# Building a minibinder around Phe81

Phe81 sits on a helix of an archaeal SAM-dependent methyltransferase, and side chains from two helices of our 66-residue minibinder gather around its aromatic ring. All structures and outcomes described here are computational predictions, and none has been checked in the laboratory.

Target sequence: MISITYNVNCYRELLNNTIKENDTVIEIGPHTGKYMKNYIKRTCLTVAVDKAVQSENSIKNLKTKNNFKNLKFIRGDARSFETVKKVLDEVKKCDVLCVDMGGGRYPDTVFKVWAVWSGIFKPRDSIIRNRGLGEFIQRARVKDISITRKFDDSGWMETYGRSIPYKLKKQMDEFEFWVDVE

Starting binder: SRREEIIQELIKLVKELVAIVKEYGAEGGLGEILFFVFLDVAKKYRAGPKELEEALKEAFRRIAAE

Modelled complex:
Amino acid sequence: MISITYNVNCYRELLNNTIKENDTVIEIGPHTGKYMKNYIKRTCLTVAVDKAVQSENSIKNLKTKNNFKNLKFIRGDARSFETVKKVLDEVKKCDVLCVDMGGGRYPDTVFKVWAVWSGIFKPRDSIIRNRGLGEFIQRARVKDISITRKFDDSGWMETYGRSIPYKLKKQMDEFEFWVDVE
Amino acid sequence: SRREEIIQELIKLVKELVAIVKEYGAEGGLGEILFFVFLDVAKKYRAGPKELEEALKEAFRRIAAE
């Protein structure tokens, strides 16, 4: 199932209700991660991913203070292939993928992160915290029934029938927009 | 040279990506993963889009010649 929320209490409640005994969980963007202690003990493994030093420090403290041996932190940008490879060293598949980045902004980035990570780690459930993406979905109407197919709740949102060079060109044309270079 | 370093990094990363795609069956998402590769290389070398496009074309040409 793919779940989209924004309210922090809704997100925390959804995490707690979705994560089952012995699940492997990947959480992207946990920031301080204090709410994670509500579910870590029942997981087989929880992998936290955040680019911020503040997140690293907070989650390492959480791990030490509670003796969570099944909690691992990977410092990295979720938009980085190096970060994906680091997480692949810890897990090959997850049961729950959580995407909580950008504070409700950058719905395009959040969607790409979900698409890549879910395509690799094949989660049973995805939980996405993003206001812009949630608002877009609430306002949108699908007017073409031919595009509504039942697909797995994980995987790529790819453009069909296009060659790698064409797709590369499209991504490169968007590159400066997606990378906040000064 | 800087161009050659970028090409070699791209060859390495594209080969790693292809291995992951084959292992996990993610052939459909190759474009999105390649975008992450571009972000990594752009950051490492402070490379612009035109420089990356030219280097990637050469990287694919060399990989295809193997």
């Amino acid at each position: 199932m793919i779940s989209i929320t924004y309210n922090v209490n809704c997100y925390r409640e959804l995490l707690n209700n979705t994560i089952k005994e012995n699940d492997t969980v990947i959480e992207i963007g946990p920031h301080t991660g204090k709410y994670m202690k509500n579910y870590i003990k029942r997981t087989c493994l929880t992998v936290a991913v955040d680019k911020a030093v503040q997140s690293e420090n907070s989650i390492k403290n959480l791990k030490t203070k509670n003796n969570f041996k099944n909690l691992k932190f990977i410092r990295g940008d979720a938009r980085s292939f190096e970060t994906v490879k680091k997480v692949l060293d810890e897990v090959k598949k997850c049961d729950v993928l959580c995407v909580d980045m950008g504070g409700g902004r950058y719905p395009d980035t959040v969607f790409k992160v979900w698409a890549v990570w879910s395509g690799i780690f094949k989660p049973r459930d995805s939980i996405i915290r993003n206001r812009g993406l949630g608002e877009f979905i609430q306002r949108a109407r699908v007017k073409d029934i031919s595009i509504t197919r039942k697909f797995d709740d994980s995987g790529w949102m790819e453009t069909y029938g296009r060659s790698i060079p064409y797709k590369l060109k499209k991504q490169m044309d968007e590159f400066e927009f997606w990378v906040d270079v000064e | 040279s800087r161009r050659e370093e970028i090409i070699q990094e791209l060859i390495k990363l594209v080969k790693e990506l292809v291995a992951i795609v084959k292992e996990y069956g993610a052939e459909g998402g190759l474009g999105e993963i390649l975008f992450f590769v571009f972000l990594d290389v752009a950051k490492k070398y402070r490379a612009g889009p035109k420089e990356l496009e030219e280097a990637l074309k050469e990287a694919f040409r060399r990989i295809a010649a193997e």

Each candidate is compared with the parent sequence, meaning the best design up to that point.

## The central helix and the end of helix 1

What does Ile33→Leu/Leu39→Arg do to the binder's central helix, helix 2? Ile33 rests against the target's Phe81, Val116 and Ile120, while Leu39 touches its Val179.

The candidate ranks higher, and both replacements carry forward. Leu33 keeps those partners and adds the target's Val84. Arg39 forms a salt bridge with target Asp77, although it also lies against the like-charged Arg79. Better hydrophobic fit or the new charge pair could be responsible, but neither replacement is tested alone.

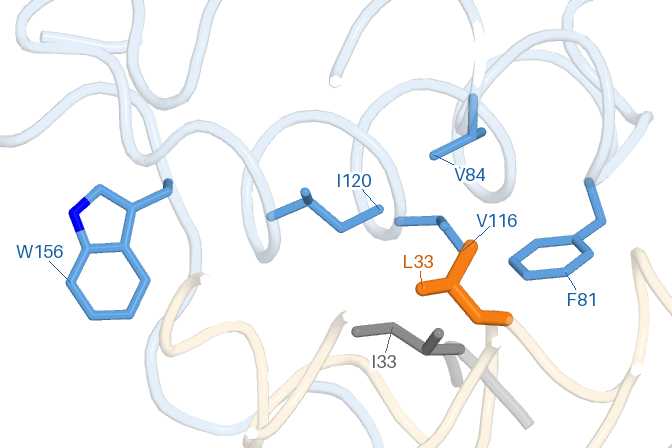
Ile33→Leu, with the old side chain in gray, the new one in orange, and target residues including Phe81, Val84, Val116 and Ile120 in blue. Only one of the repeated predictions is pictured each time, with dashes for its possible hydrogen bonds; only those that persist from model to model count as bonds in the text.

How does Tyr24→Gln fare at the end of helix 1? The tyrosine leans on the target's Leu88 and Lys92.

This candidate ranks far higher and becomes the parent sequence. Gln24 still touches Leu88 and now hydrogen-bonds to the target backbone at Lys92 and Ile120. The binder also shifts, and its Leu33 loses contact with target Val116. A flexible amide probably suits this spot because it can satisfy backbone groups that the rigid ring does not.

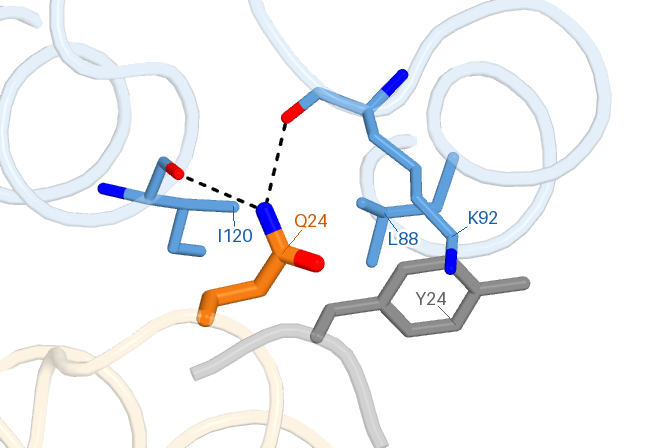
Tyr24→Gln beside the target's Leu88, Lys92 and Ile120.

## Helix 3 and the middle of the interface

What happens with Leu52→Phe on helix 3, where the leucine contacts the target's Phe175?

The ranking is essentially unchanged, so the parent sequence stays. Phe52 has no consistent target partner, which suggests that the original contact contributes little.

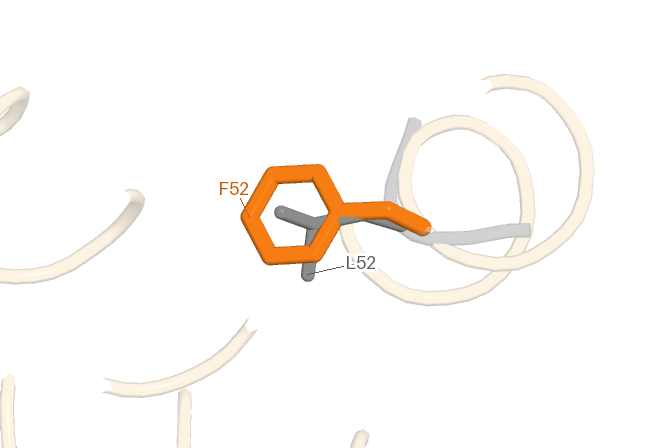
Leu52→Phe, with the old binder overlaid on the new pose and no target residue near enough to draw.

And Phe36→Leu? This helix 2 ring lies along target residues Ala78 through Phe81 and reaches Val84 and Val116.

The replacement is computed to be unfavorable and is dropped. Leu36 retains Arg79, Ser80 and Phe81 but loses Ala78, Val84 and Val116. Although the binder's Leu33 regains Val116, leucine at position 36 seems too short to fill the space.

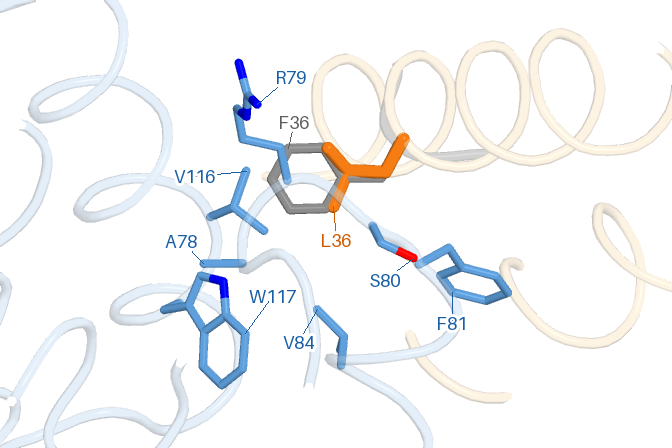
Phe36→Leu among target residues including Ala78, Phe81, Val84 and Val116.

Does Pro49→Ala make a difference? The proline, on helix 3, also touches the target's Phe175.

The two designs rank about level, and proline remains. Ala49 only grazes Phe175 and Glu176, while the binder's Lys57 picks up target Met172. Again, contact with Phe175 looks dispensable.

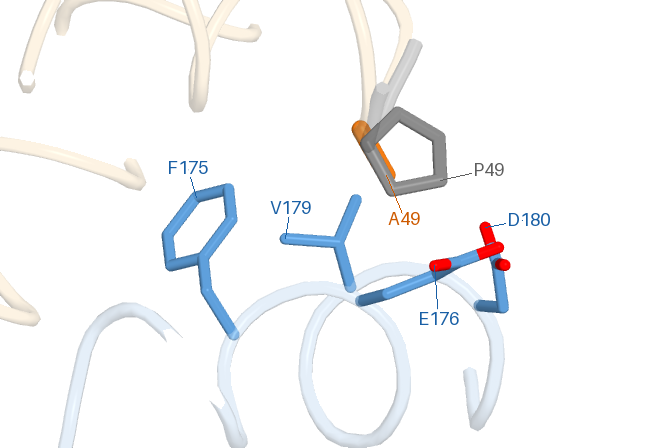
Pro49→Ala near the target's Phe175, Glu176, Val179 and Asp180.

What about Phe36→Met, which replaces the ring spanning the target's Ala78 to Phe81, Val84 and Val116?

It is computed to be roughly neutral, and Phe36 stays. Met36 touches Arg79, Ser80 and Phe81 and, unlike leucine, reaches Val116. Its length may explain the tolerance, though contacts change elsewhere too, including new hydrogen bonds from the binder backbone to the target's Glu158 and Arg162.

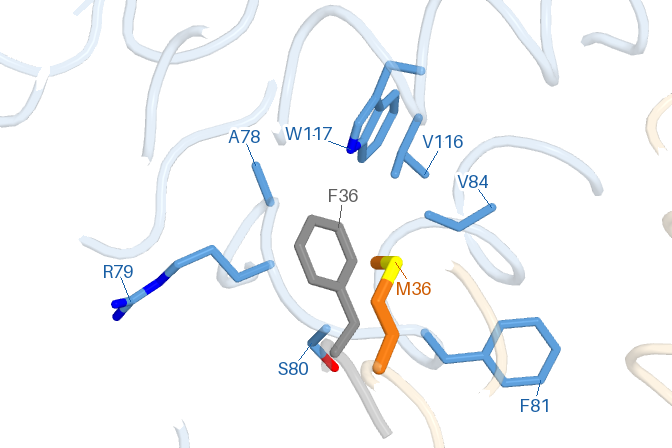
Phe36→Met with target residues including Arg79, Ser80, Phe81 and Val116.

## The flank of helix 2

How does the interface respond to Phe35→Glu? The phenylalanine sits against the target's Gln171 and Trp178.

The candidate ranks about the same and is not kept. Glu35 makes a salt bridge with target Lys112 but also approaches the negatively charged Glu174. The attraction may be offset by that repulsion and the lost aromatic packing.

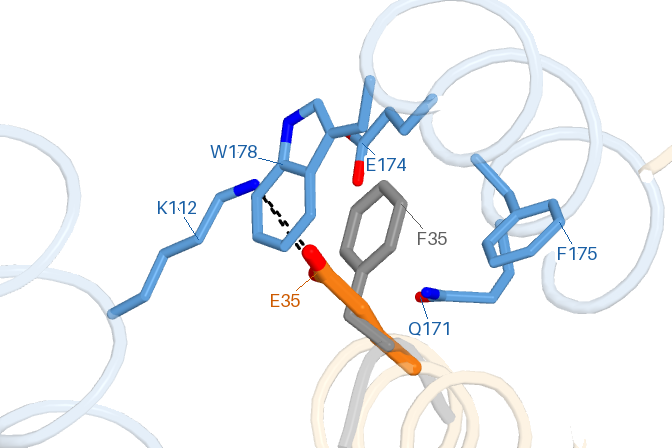
Phe35→Glu with target residues including Lys112, Gln171, Glu174 and Trp178.

What follows from Leu30→Val, at the start of the helix, where leucine meets the target's Ile164?

The ranking hardly moves, leaving the parent sequence in place. Val30 still reaches Ile164 and adds Lys167, so either hydrophobic side chain appears adequate here.

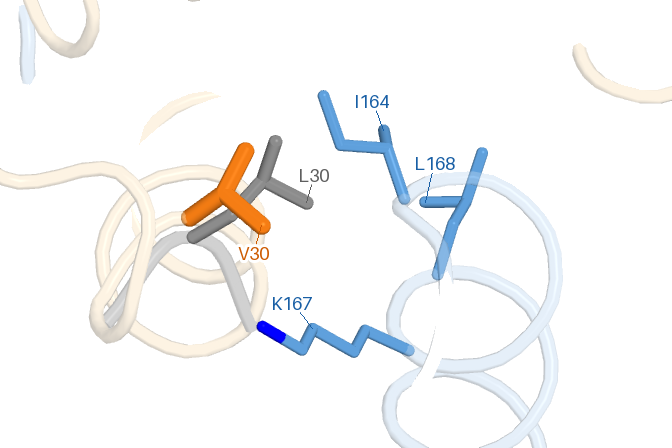
Leu30→Val next to the target's Ile164, Lys167 and Leu168.

## Along helix 1

Where does Glu16→Tyr land? The glutamate lies against the target's Phe81 and forms a salt bridge with its Lys85.

This candidate is expected to be a much weaker binder and is set aside. Tyr16 touches both residues, but the salt bridge is gone, as is the contact between binder Ile20 and Lys85. Packing against this lysine is apparently a poor substitute for pairing with its charge.

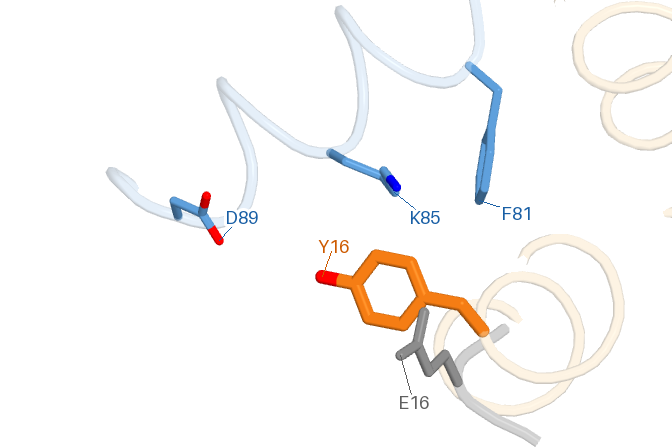
Glu16→Tyr beside the target's Phe81, Lys85 and Asp89.

Does Glu23→Ile matter? The glutamate just brushes the target's Lys92.

The result is a near tie, and Glu23 stays. Ile23 finds no lasting target contact, consistent with a position on the fringe of the site.

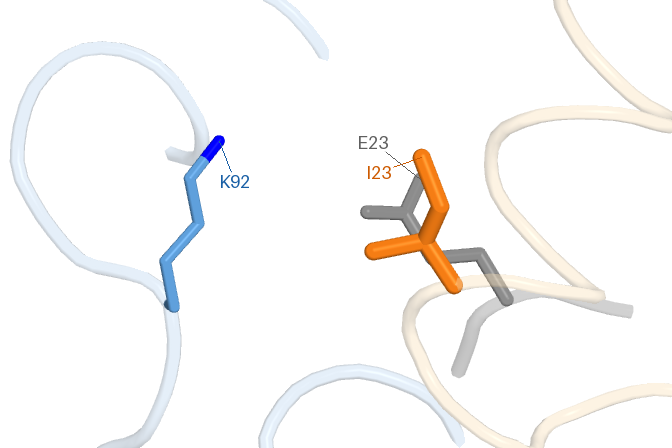
Glu23→Ile near the target's Lys92.

What is the effect of Leu17→Ala, which shortens one of the side chains touching the target's Phe81?

It is computed to be favorable and joins the parent sequence. Ala17 still contacts Phe81, and the binder's Glu32 gains a contact with target Met157. A smaller residue might ease crowding around the ring, but the contacts alone do not explain the gain.

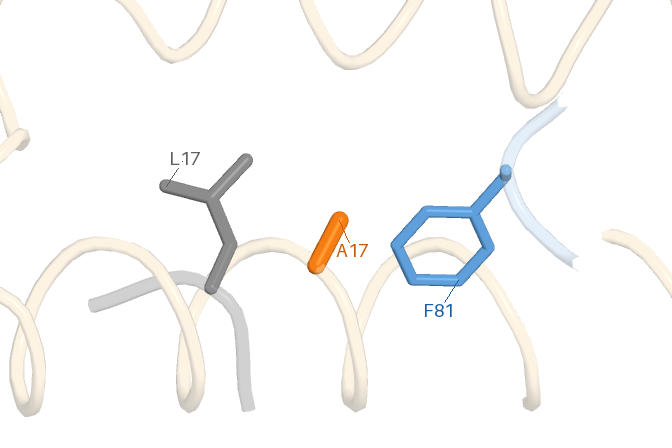
Leu17→Ala against the target's Phe81.

How does Gln24→Arg compare? The glutamine touches the target's Leu88 and Ile120 and hydrogen-bonds to its backbone at Lys92 and Ile120.

Arginine ranks about equally, so glutamine is retained. Arg24 preserves both hydrogen bonds, trades packing against Leu88 for Lys92, and bonds to target Lys122 through its own backbone. The bonds shared by the two side chains are plausibly what counts.

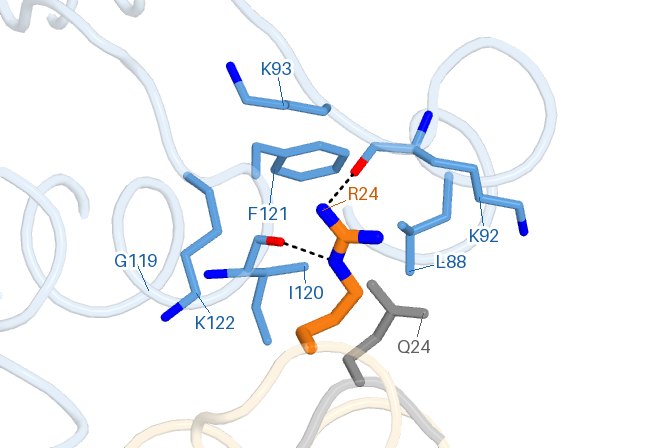
Gln24→Arg among target residues including Leu88, Lys92, Ile120 and Lys122.

## The acidic residues of helix 2

What does Asp40→Thr do? The aspartate nestles against the target's Ser80 and Phe81, hydrogen-bonding to Ser80 and to the backbone of Phe81 and Glu82.

The candidate ranks far lower, and Asp40 stays. Thr40 keeps only the bond to the Phe81 backbone. The first turn of a helix exposes backbone NH groups, and a carboxylate probably caps this target helix in a way that one neutral hydroxyl cannot.

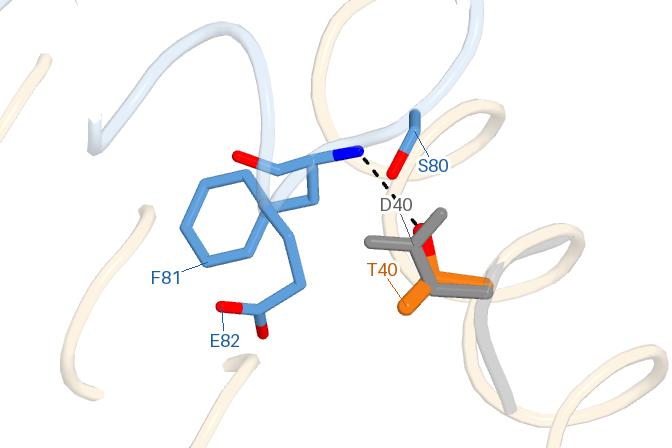
Asp40→Thr at the target's Ser80, Phe81 and Glu82, with the old binder overlaid on the new pose.

What about Glu32→Asp, which shortens a side chain resting on the target's Met157?

The computed effect is negligible, and the parent sequence stands. Asp32 keeps Met157, adds Gly161 and Arg162, and engages that arginine through a salt bridge and a hydrogen bond to its backbone. The contacts do not reveal why these additions bring no benefit.

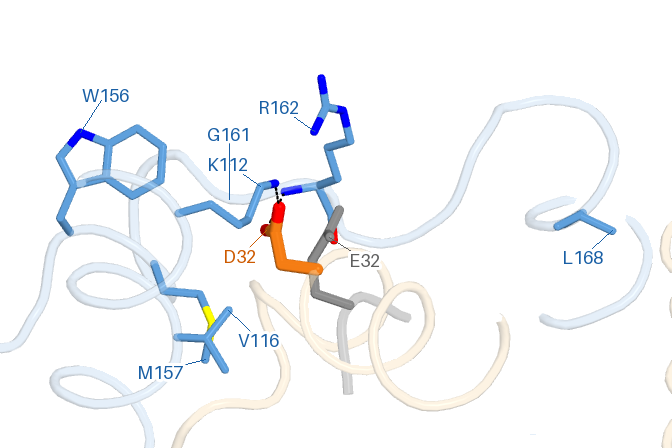
Glu32→Asp with target residues including Met157, Gly161 and Arg162.

How does the combination Glu32→Asp/Ala64→Gly perform? Glu32 touches the target's Met157, while Ala64, on helix 3, has no regular target contact.

It too ranks alongside the parent sequence, and neither replacement is adopted. Asp32 again meets Met157, Gly161 and Arg162, but its salt bridge now goes to target Lys112, and Gly64 remains without a partner. The switch hints that neither charge pair is firmly established.

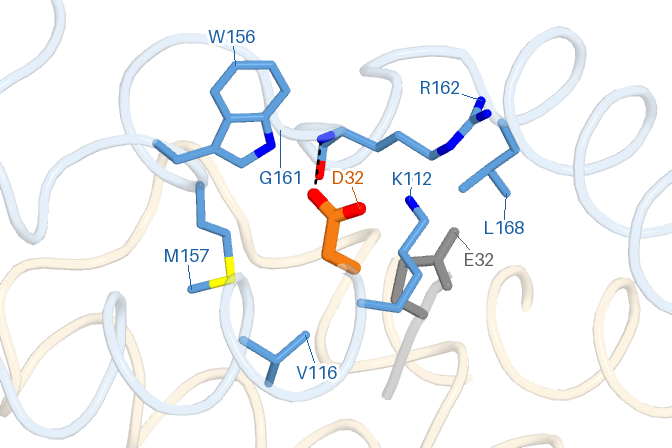
Glu32→Asp in the combined candidate, with target residues including Lys112, Met157 and Arg162.

## What this target wants

The best design overall carries Leu17→Ala/Tyr24→Gln/Ile33→Leu/Leu39→Arg. It ranks far higher than the start, and its interface is predicted with confidence.

Final binder: SRREEIIQELIKLVKEAVAIVKEQGAEGGLGELLFFVFRDVAKKYRAGPKELEEALKEAFRRIAAE

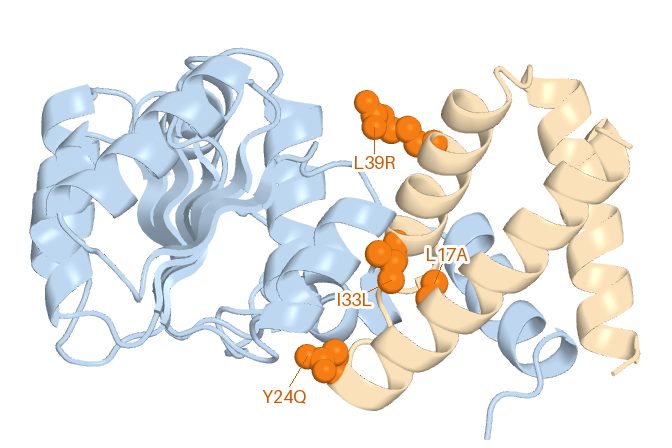
The final complex, with the target in pale blue, the binder in pale orange, and side chains that differ from the start as orange spheres.

The predictions favor a hydrophobic cradle for the target's Phe81, built from binder Leu13, Ala17, Ile20, Leu33, Phe36 and Val37. Position 17 does better small, whereas position 36 seems to need the reach of phenylalanine or methionine.

Around that cradle, they favor well-placed polar groups: Asp40 at the start of the target helix, Glu16 opposite target Lys85, and glutamine or arginine at position 24 to bond with the target backbone. Arg39, facing target Asp77, is supported only in combination with Leu33.

The choices to avoid, by these predictions, are tyrosine at binder position 16 or 24, leucine at 36 and threonine at 40. The replacements tried on helix 3 and at positions 23, 30, 32 and 35 change little, even when they add contacts.